Q: What surface does this small helical binder cover on its target, a ketosteroid isomerase-like protein from Alphaproteobacteria?

Target: MMDNHDIEALERRLRAVEDRLSIYNLISAYGPAVDACSIENNAELWTEDSVYKVGGLGEYVGHQGLRDMIEGPFHQDVTNGGSGHVLSLPHVHLDGDRAVATNYAKLFAHRDGVFTLRRLVVSRWELERRDGQWKIRRRTNVLLDGSPEGKALLARTPEGLDASNT

Starting binder: GEARARLLLPMFKFVLKRAPEELKEAFTDRFLELYNRFIDALNNPDSSPAEISKTDHEASDYLWEQAYRQ

Co-folded model of the target and the binder:
């Protein structure tokens, strides 16, 4: 009953599932990498021409920018006592070798026996498959402090969906 | 201790570089007030660890708040 056309259709469905799982794994690896201050593990997640707009703490370009962030004084301040960059399951729109995802990111910090929530943001991720691997091309954070920019990003559907159906 | 005192200064400089010119003086004055409370607590032999920690947190929290404005 299965012909080559049916096999190719099943292979496309399997690839789509594998790509989504790879993207989930990619995004979930960010927190551990930066909380461990692992410049190499973090850089591996991103393209060489990446842009990370942190939201209120600057913009970091390329792998050198990602190193500057980890070595920077704000990152050192939050990680020295223990930290958790905890990311929610992303809402992913996959389109071939590109994807757009959104999720919440929460930064928890520990100091002197007290755990606090330092930041709450919405993240928009722009992802690309390069050389057989999914990588982060761009990430944009907006602080969820009641500003209209944060609500607008939360309301935006992933690229390729009809915005009237959100 | 001294490691915290040294880290707070680059945090301050990071924010200062990015602050609007008209706000730099007020930002600097307020930070120095908080920083000096921390330094005074750190250098006072009668200070408790809790007091040193509180003044450190007050300075660092202020810097985080100001960074969000940038």
């Amino acid at each position: 009953m299965m012909d080559n056309h049916d096999i190719e259709a099943l292979e496309r469905r399997l690839r789509a599932v594998e790509d989504r799982l790879s993207i989930y794994n990619l995004i979930s690896a960010y927190g551990p990498a930066v909380d461990a201050c692992s410049i190499e593990n973090n850089a591996e997640l991103w393209t060489e021409d990446s842009v990370y707009k942190v939201g209120g703490l600057g913009e970091y370009v390329g792998h050198q920018g990602l190193r500057d962030m980890i070595e920077g004084p704000f990152h050192q301040d939050v990680t020295n006592g223990g930290s958790g960059h905890v990311l929610s399951l992303p809402h992913v729109h996959l389109d071939g070798d590109r994807a757009v995802a959104t999720n919440y990111a929460k930064l928890f910090a520990h100091r002197d026996g007290v755990f606090t929530l330092r930041r709450l943001v919405v993240s928009r991720w722009e992802l690309e498959r390069r050389d057989g691997q999914w990588k982060i091309r761009r990430r944009t954070n907006v602080l969820l402090d009641g500003s209209p920019e944060g609500k607008a990003l939360l309301a935006r559907t992933p690229e390729g969906l009809d915005a009237s159906n959100t | 201790g001294e490691a915290r005192a040294r880290l707070l200064l680059p945090m301050f400089k990071f924010v200062l570089k990015r602050a609007p010119e008209e706000l730099k003086e007020a930002f600097t004055d307020r930070f120095l007030e908080l920083y000096n409370r921390f330094i005074d607590a750190l250098n006072n032999p009668d200070s408790s660890p809790a007091e040193i920690s509180k003044t450190d947190h007050e300075a660092s929290d202020y810097l985080w708040e100001q960074a969000y404005r940038q």

A: Its first and third helices cover the target helix carrying P73, F74 and D77, plus nearby strands and loops bearing L57, R111, D112, R118 and R119. All structures and binding outcomes here are computed by a model, not measured.

Q: The first variant changes the binder's third helix: H to D at position 57 and W to Q at position 64. H57 touches the target's R111 and D112, while W64 hydrogen-bonds to D77 and contacts L57, F74, V78, R118 and R119.

A: Predicted affinity decreases sharply, and the binder has no reliable placement. Losing the broad ring or putting an acid beside target D112 could each be responsible.

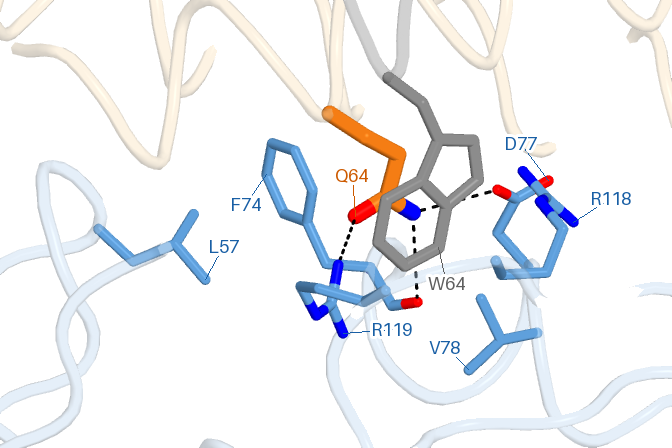
W to Q at position 64 near target F74, D77 and R118, with the old side chain gray, the new orange and target residues blue. Only one of the repeated predictions is pictured each time, with dashes for its possible hydrogen bonds; some don't hold up in repeat predictions, and the text doesn't count them.

Q: What about W to F at position 64, with D to E at position 61, which forms a salt bridge with target R118?

A: The modelled interaction gets much weaker, with no dependable pose. Phenylalanine lacks tryptophan's hydrogen-bond donor and glutamate is longer than aspartate, but their effects cannot be separated.

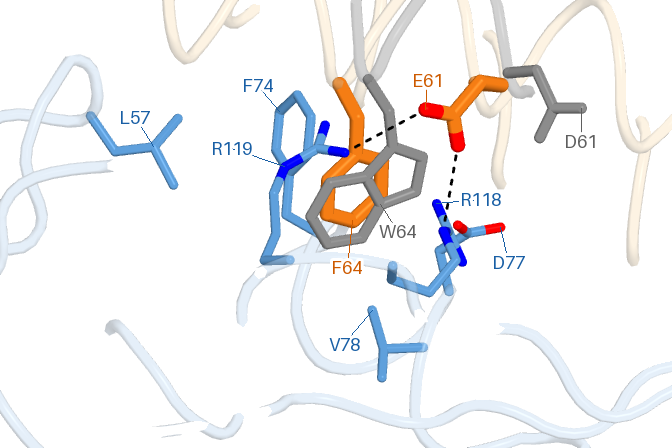
W to F at position 64 and D to E at position 61, with target F74, D77 and R118.

Q: In the first helix, M11 rests against target P73, F74 and D77. What does M to W at position 11 do?

A: This substitution alone is predicted to weaken binding greatly, leaving the pose uncertain. A bulky, rigid ring probably cannot fit where flexible methionine does.

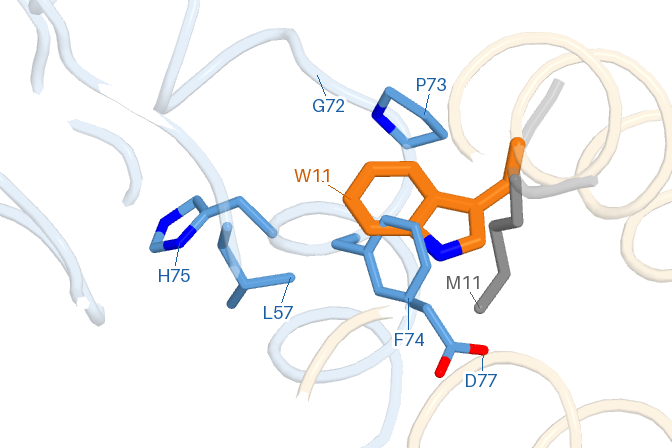
M to W at position 11, overlaid on the earlier pose, near target P73, F74 and D77.

Q: Next come V to L at position 15, which touches target F74, and H to W at position 57, which hydrogen-bonds to target D112.

A: Predicted affinity decreases. Leucine keeps the F74 contact, while tryptophan lies against R111 and R118 and loses D112. That loss may matter, though neither substitution is isolated.

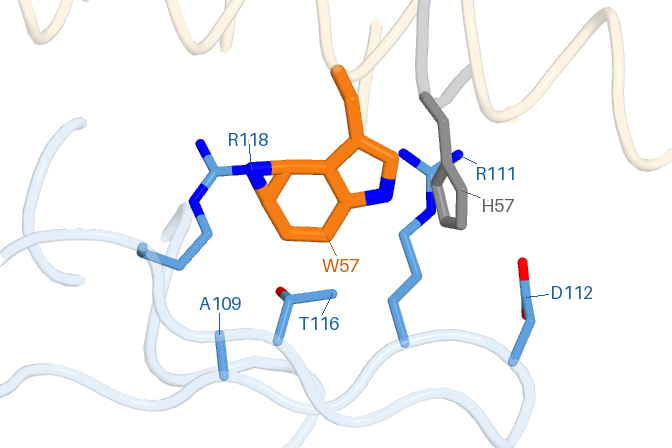
H to W at position 57, with target R111, D112 and R118.

Q: And L to V at position 7, with F to Y at position 14? L7 touches target P73, Q76 and D77; F14 touches target L57 and F74.

A: Predicted affinity barely moves. Valine retains only D77, while tyrosine keeps F74 and hydrogen-bonds to target Y60. Gains and losses may cancel.

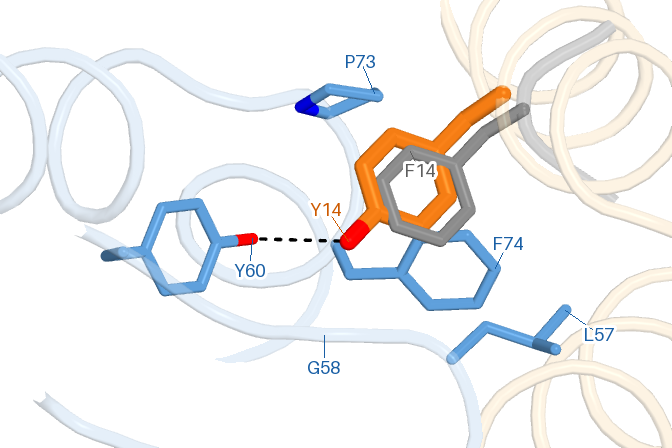
F to Y at position 14, with target L57, Y60 and F74.

Q: How about S to V at position 60 and D to Q at position 61? The old residues bond to target R111 and R118, respectively.

A: Together they are predicted to weaken binding greatly. Valine only grazes the target, and glutamine finds no lasting partner. Removing an acid beside arginines is a plausible cause.

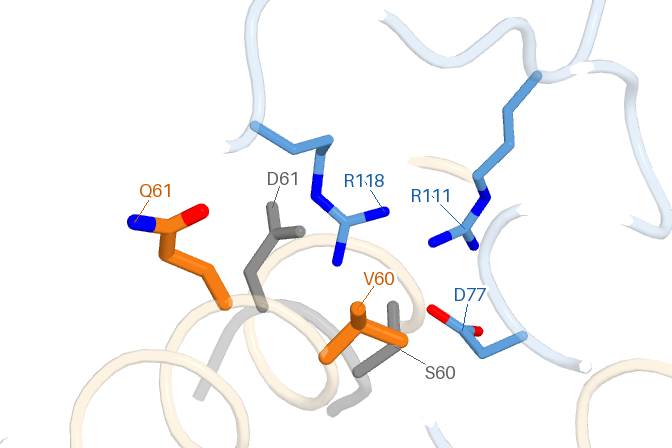
S to V at position 60 and D to Q at position 61, with target D77, R111 and R118.

Q: Suppose M to I at position 11 accompanies F to Y at position 14, both touching target F74?

A: The modelled interaction gets far weaker, and the placement is unreliable. Since this tyrosine was tolerated earlier, suspicion falls on isoleucine's branched shape.

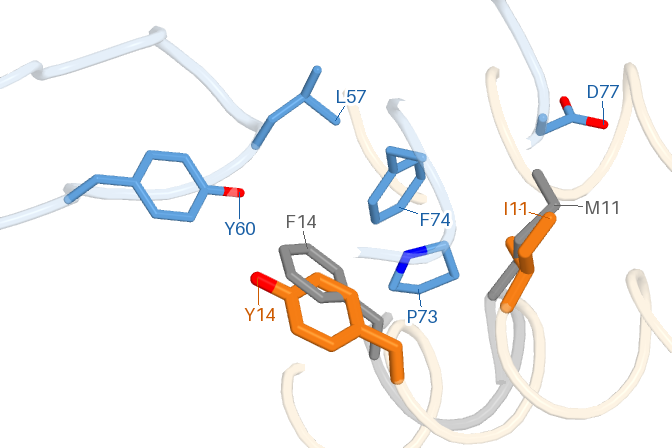
M to I at position 11 and F to Y at position 14, with target P73 and F74.

Q: And M to I at position 11 with W to I at position 64, which also touches target F74?

A: Predicted affinity decreases steeply, without a trustworthy pose. Either substitution could spoil the packing around F74.

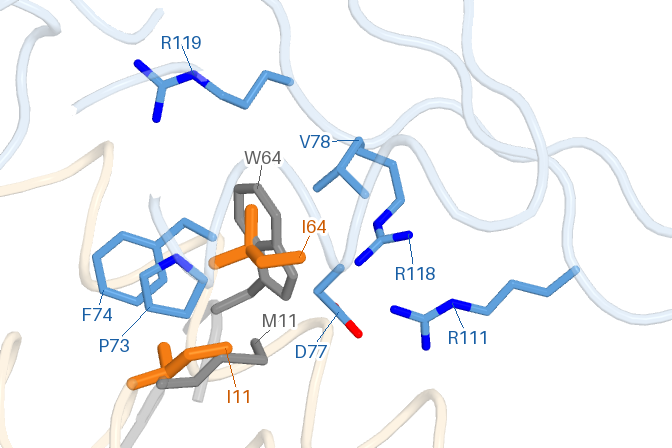
W to I at position 64 and M to I at position 11, with target F74, D77 and R118.

Q: What of S to G at position 60, where serine hydrogen-bonds to target R111?

A: The modelled interaction gets weaker. Glycine merely brushes R118. That hydrogen bond also vanished in the variant with valine at position 7, at no net cost, so glycine's tendency to loosen helices may contribute.

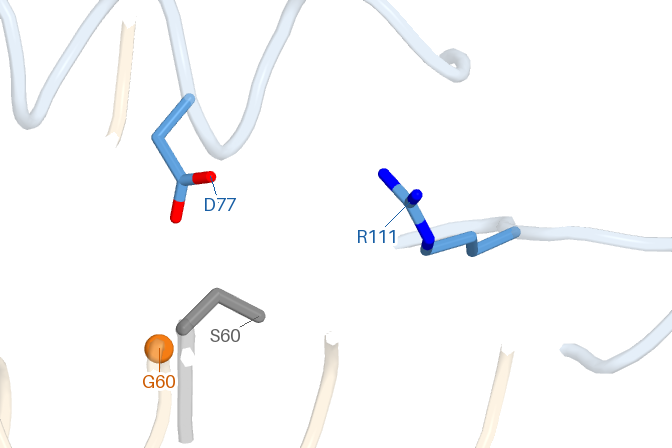
S to G at position 60, with target D77 and R111.

Q: Next is F to Q at position 14, replacing the ring against target L57 and F74.

A: Predicted affinity increases, making this the best design so far. Glutamine keeps F74 and hydrogen-bonds to target Y60. Tyrosine made that bond too, so a slimmer polar side chain may simply fit better.

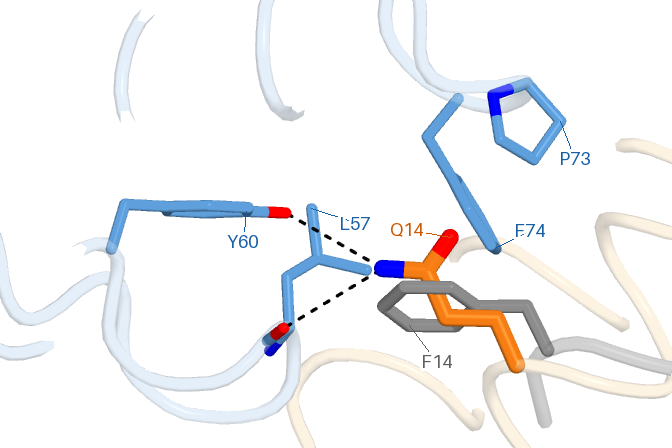
F to Q at position 14, with target L57, Y60 and F74.

Q: On that design, what about M to Y at position 11 and D to T at position 61? M11 touches target P73, F74 and D77; D61 now pairs with target R111 and R118.

A: Predicted affinity decreases drastically, and no convincing pose emerges. Both crowding by the ring and the lost charge are plausible reasons.

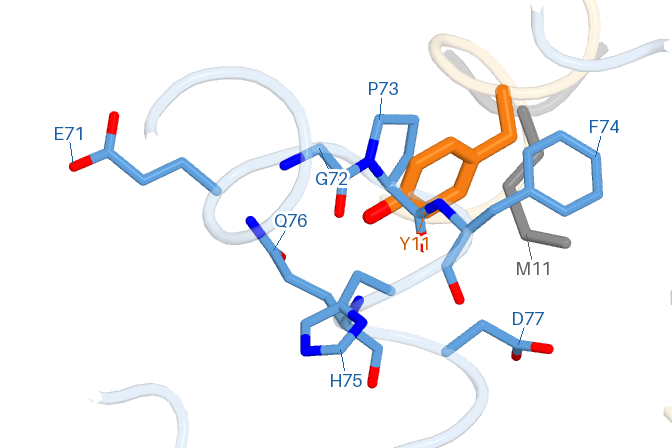
M to Y at position 11, overlaid on the earlier pose, near target P73, F74 and D77.

Q: Consider P to E at position 10, touching target P73, and L to E at position 23, in the second helix without steady target contact.

A: The pair is predicted to strengthen binding and becomes the best design so far. E10 still touches P73, and E23 stays off the interface. Contacts do not explain the gain, though removing proline may steady the first helix.

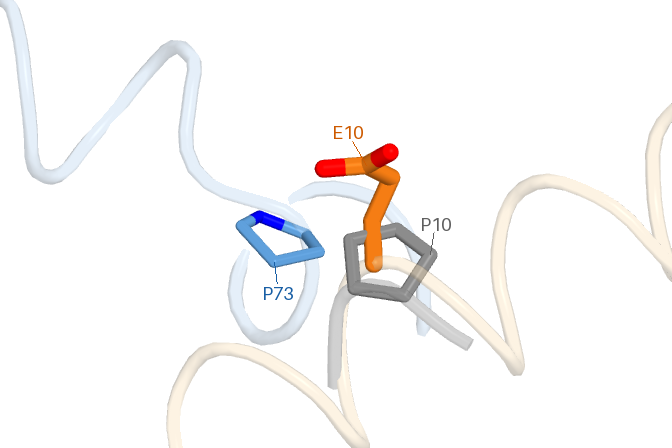
P to E at position 10, with target P73.

Q: What if R to N at position 4, which forms a salt bridge with target D77, joins M to Y at position 11, against target P73, F74 and D77?

A: The modelled interaction gets much weaker, with the placement in doubt. This fits the earlier trouble at position 11, although the lost salt bridge may contribute.

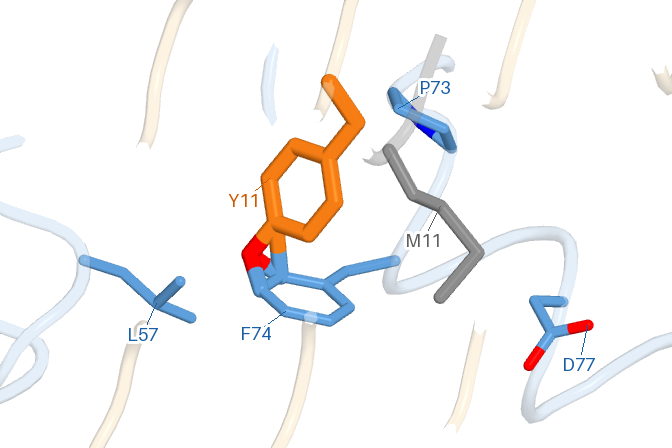
M to Y at position 11, with target P73, F74 and D77.

Q: And S to K at position 53, where serine hydrogen-bonds to target D112?

A: Predicted affinity is essentially unchanged, so serine stays. Lysine forms a salt bridge with D112, perhaps just trading one polar contact for another.

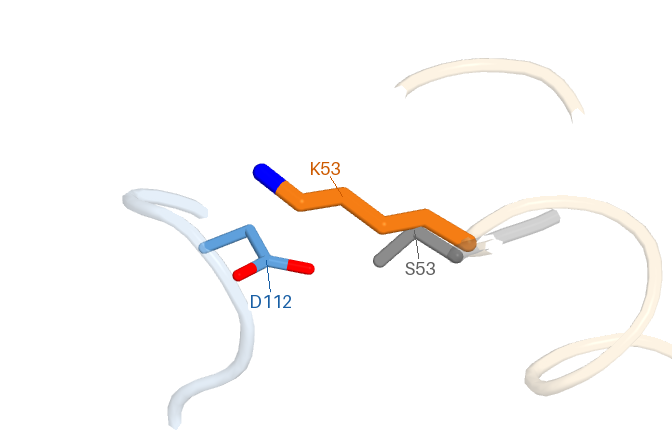
S to K at position 53, with target D112.

Q: Then R to Q at position 4 and R to M at position 18? These arginines bond to target D77 and the backbone of target G56, respectively.

A: The modelled interaction holds about level, and neither is kept. Glutamine hydrogen-bonds to D77 and methionine leans on target L57, apparently adequate replacements.

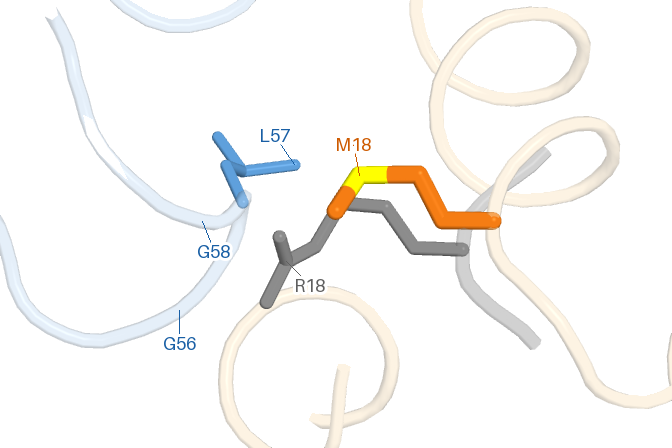
R to M at position 18, with target G56 and L57.

Q: How about R to K at position 4, paired with target D77, and A to S at position 67, against target L57 and F74?

A: Predicted affinity stays about the same, and neither carries forward. Both retain their partners, probably because lysine preserves the charge and serine remains small.

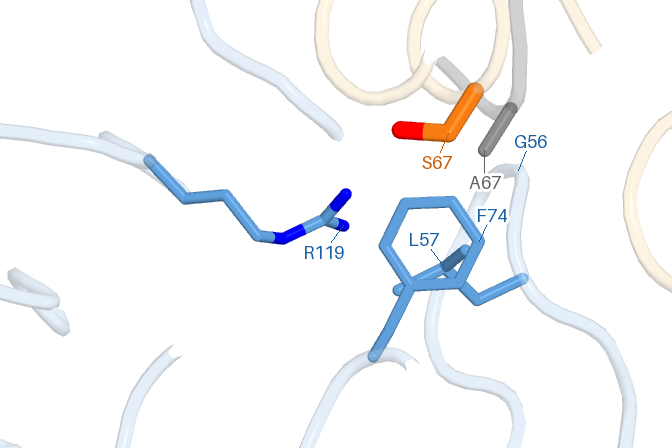
A to S at position 67, with target L57 and F74.

Q: What about L to K at position 7, against target P73, Q76 and D77, and Q to L at position 70, which skims target G56?

A: This variant is predicted to weaken binding. Lysine keeps only P73, and the new leucine has no steady contact. Valine also shed contacts at position 7 without a net penalty, so the cause is unclear.

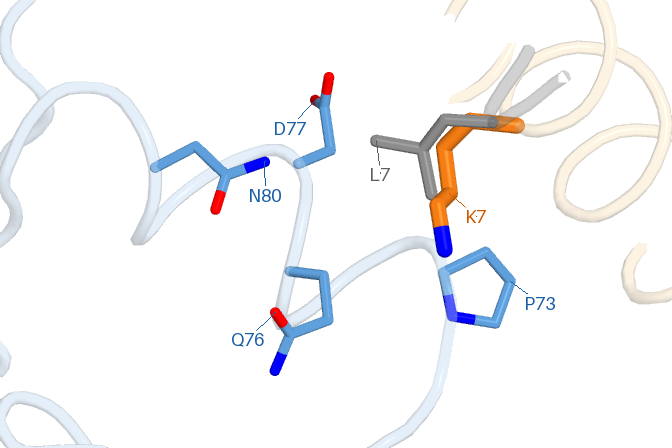
L to K at position 7, with target P73, Q76 and D77.

Q: And S to T at position 60, with Y to D at position 68? S60 hydrogen-bonds to target R111; Y68 bonds to target R118's backbone and touches R119 and L143.

A: Predicted affinity increases, and both are kept. Aspartate forms a salt bridge with R119 and still touches L143, while threonine makes only glancing contacts. Binder H57 also gains a hydrogen bond to R111. The new charge pair may help, but neither substitution is tested alone.

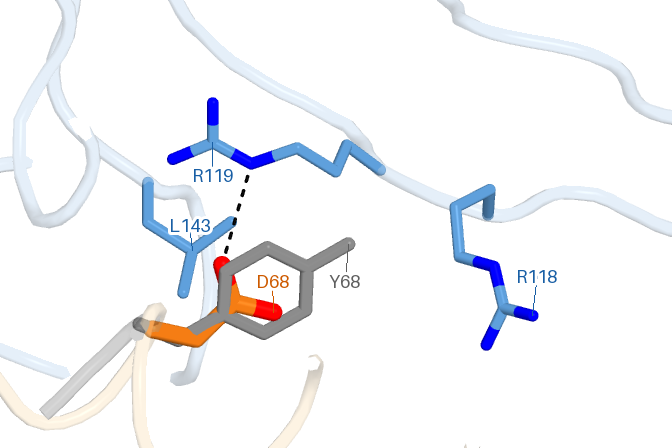
Y to D at position 68, with target R118, R119 and L143.

Q: Which design is best overall?

A: That last variant, carrying E10, Q14, E23, T60 and D68. Its predicted affinity is far above the start's, and its interface is modelled with confidence.

Final binder: GEARARLLLEMFKQVLKRAPEEEKEAFTDRFLELYNRFIDALNNPDSSPAEISKTDHEATDYLWEQADRQ

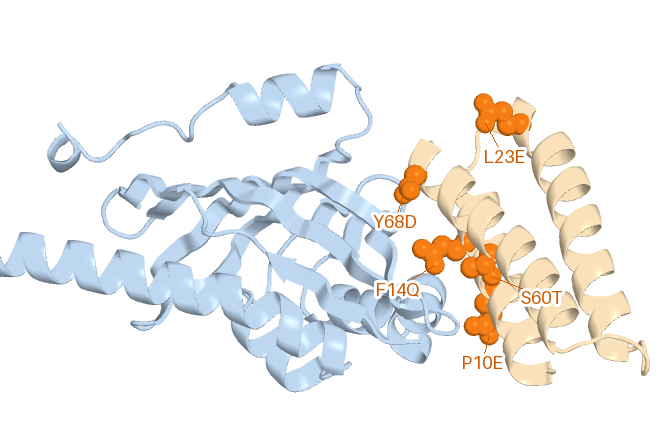
The final complex, with target pale blue, binder pale orange and side chains differing from the start as orange spheres.

Q: What does this target want from a binder?

A: The predictions favor flexible M11 and broad W64 against target F74 and D77, flanked by nonpolar L7 and V15 and a small residue at position 67. Position 14 suits polar glutamine, which in the final design bonds to target L57's backbone. They also favor acids at binder positions 61 and 68 facing the target's arginines, H57 beside R111 and D112, and a hydrogen-bond donor at position 4 for D77.

They disfavor glycine at position 60 and rings or branching at position 11. Replacing W64 or D61 also looks risky, though those substitutions always come paired with another.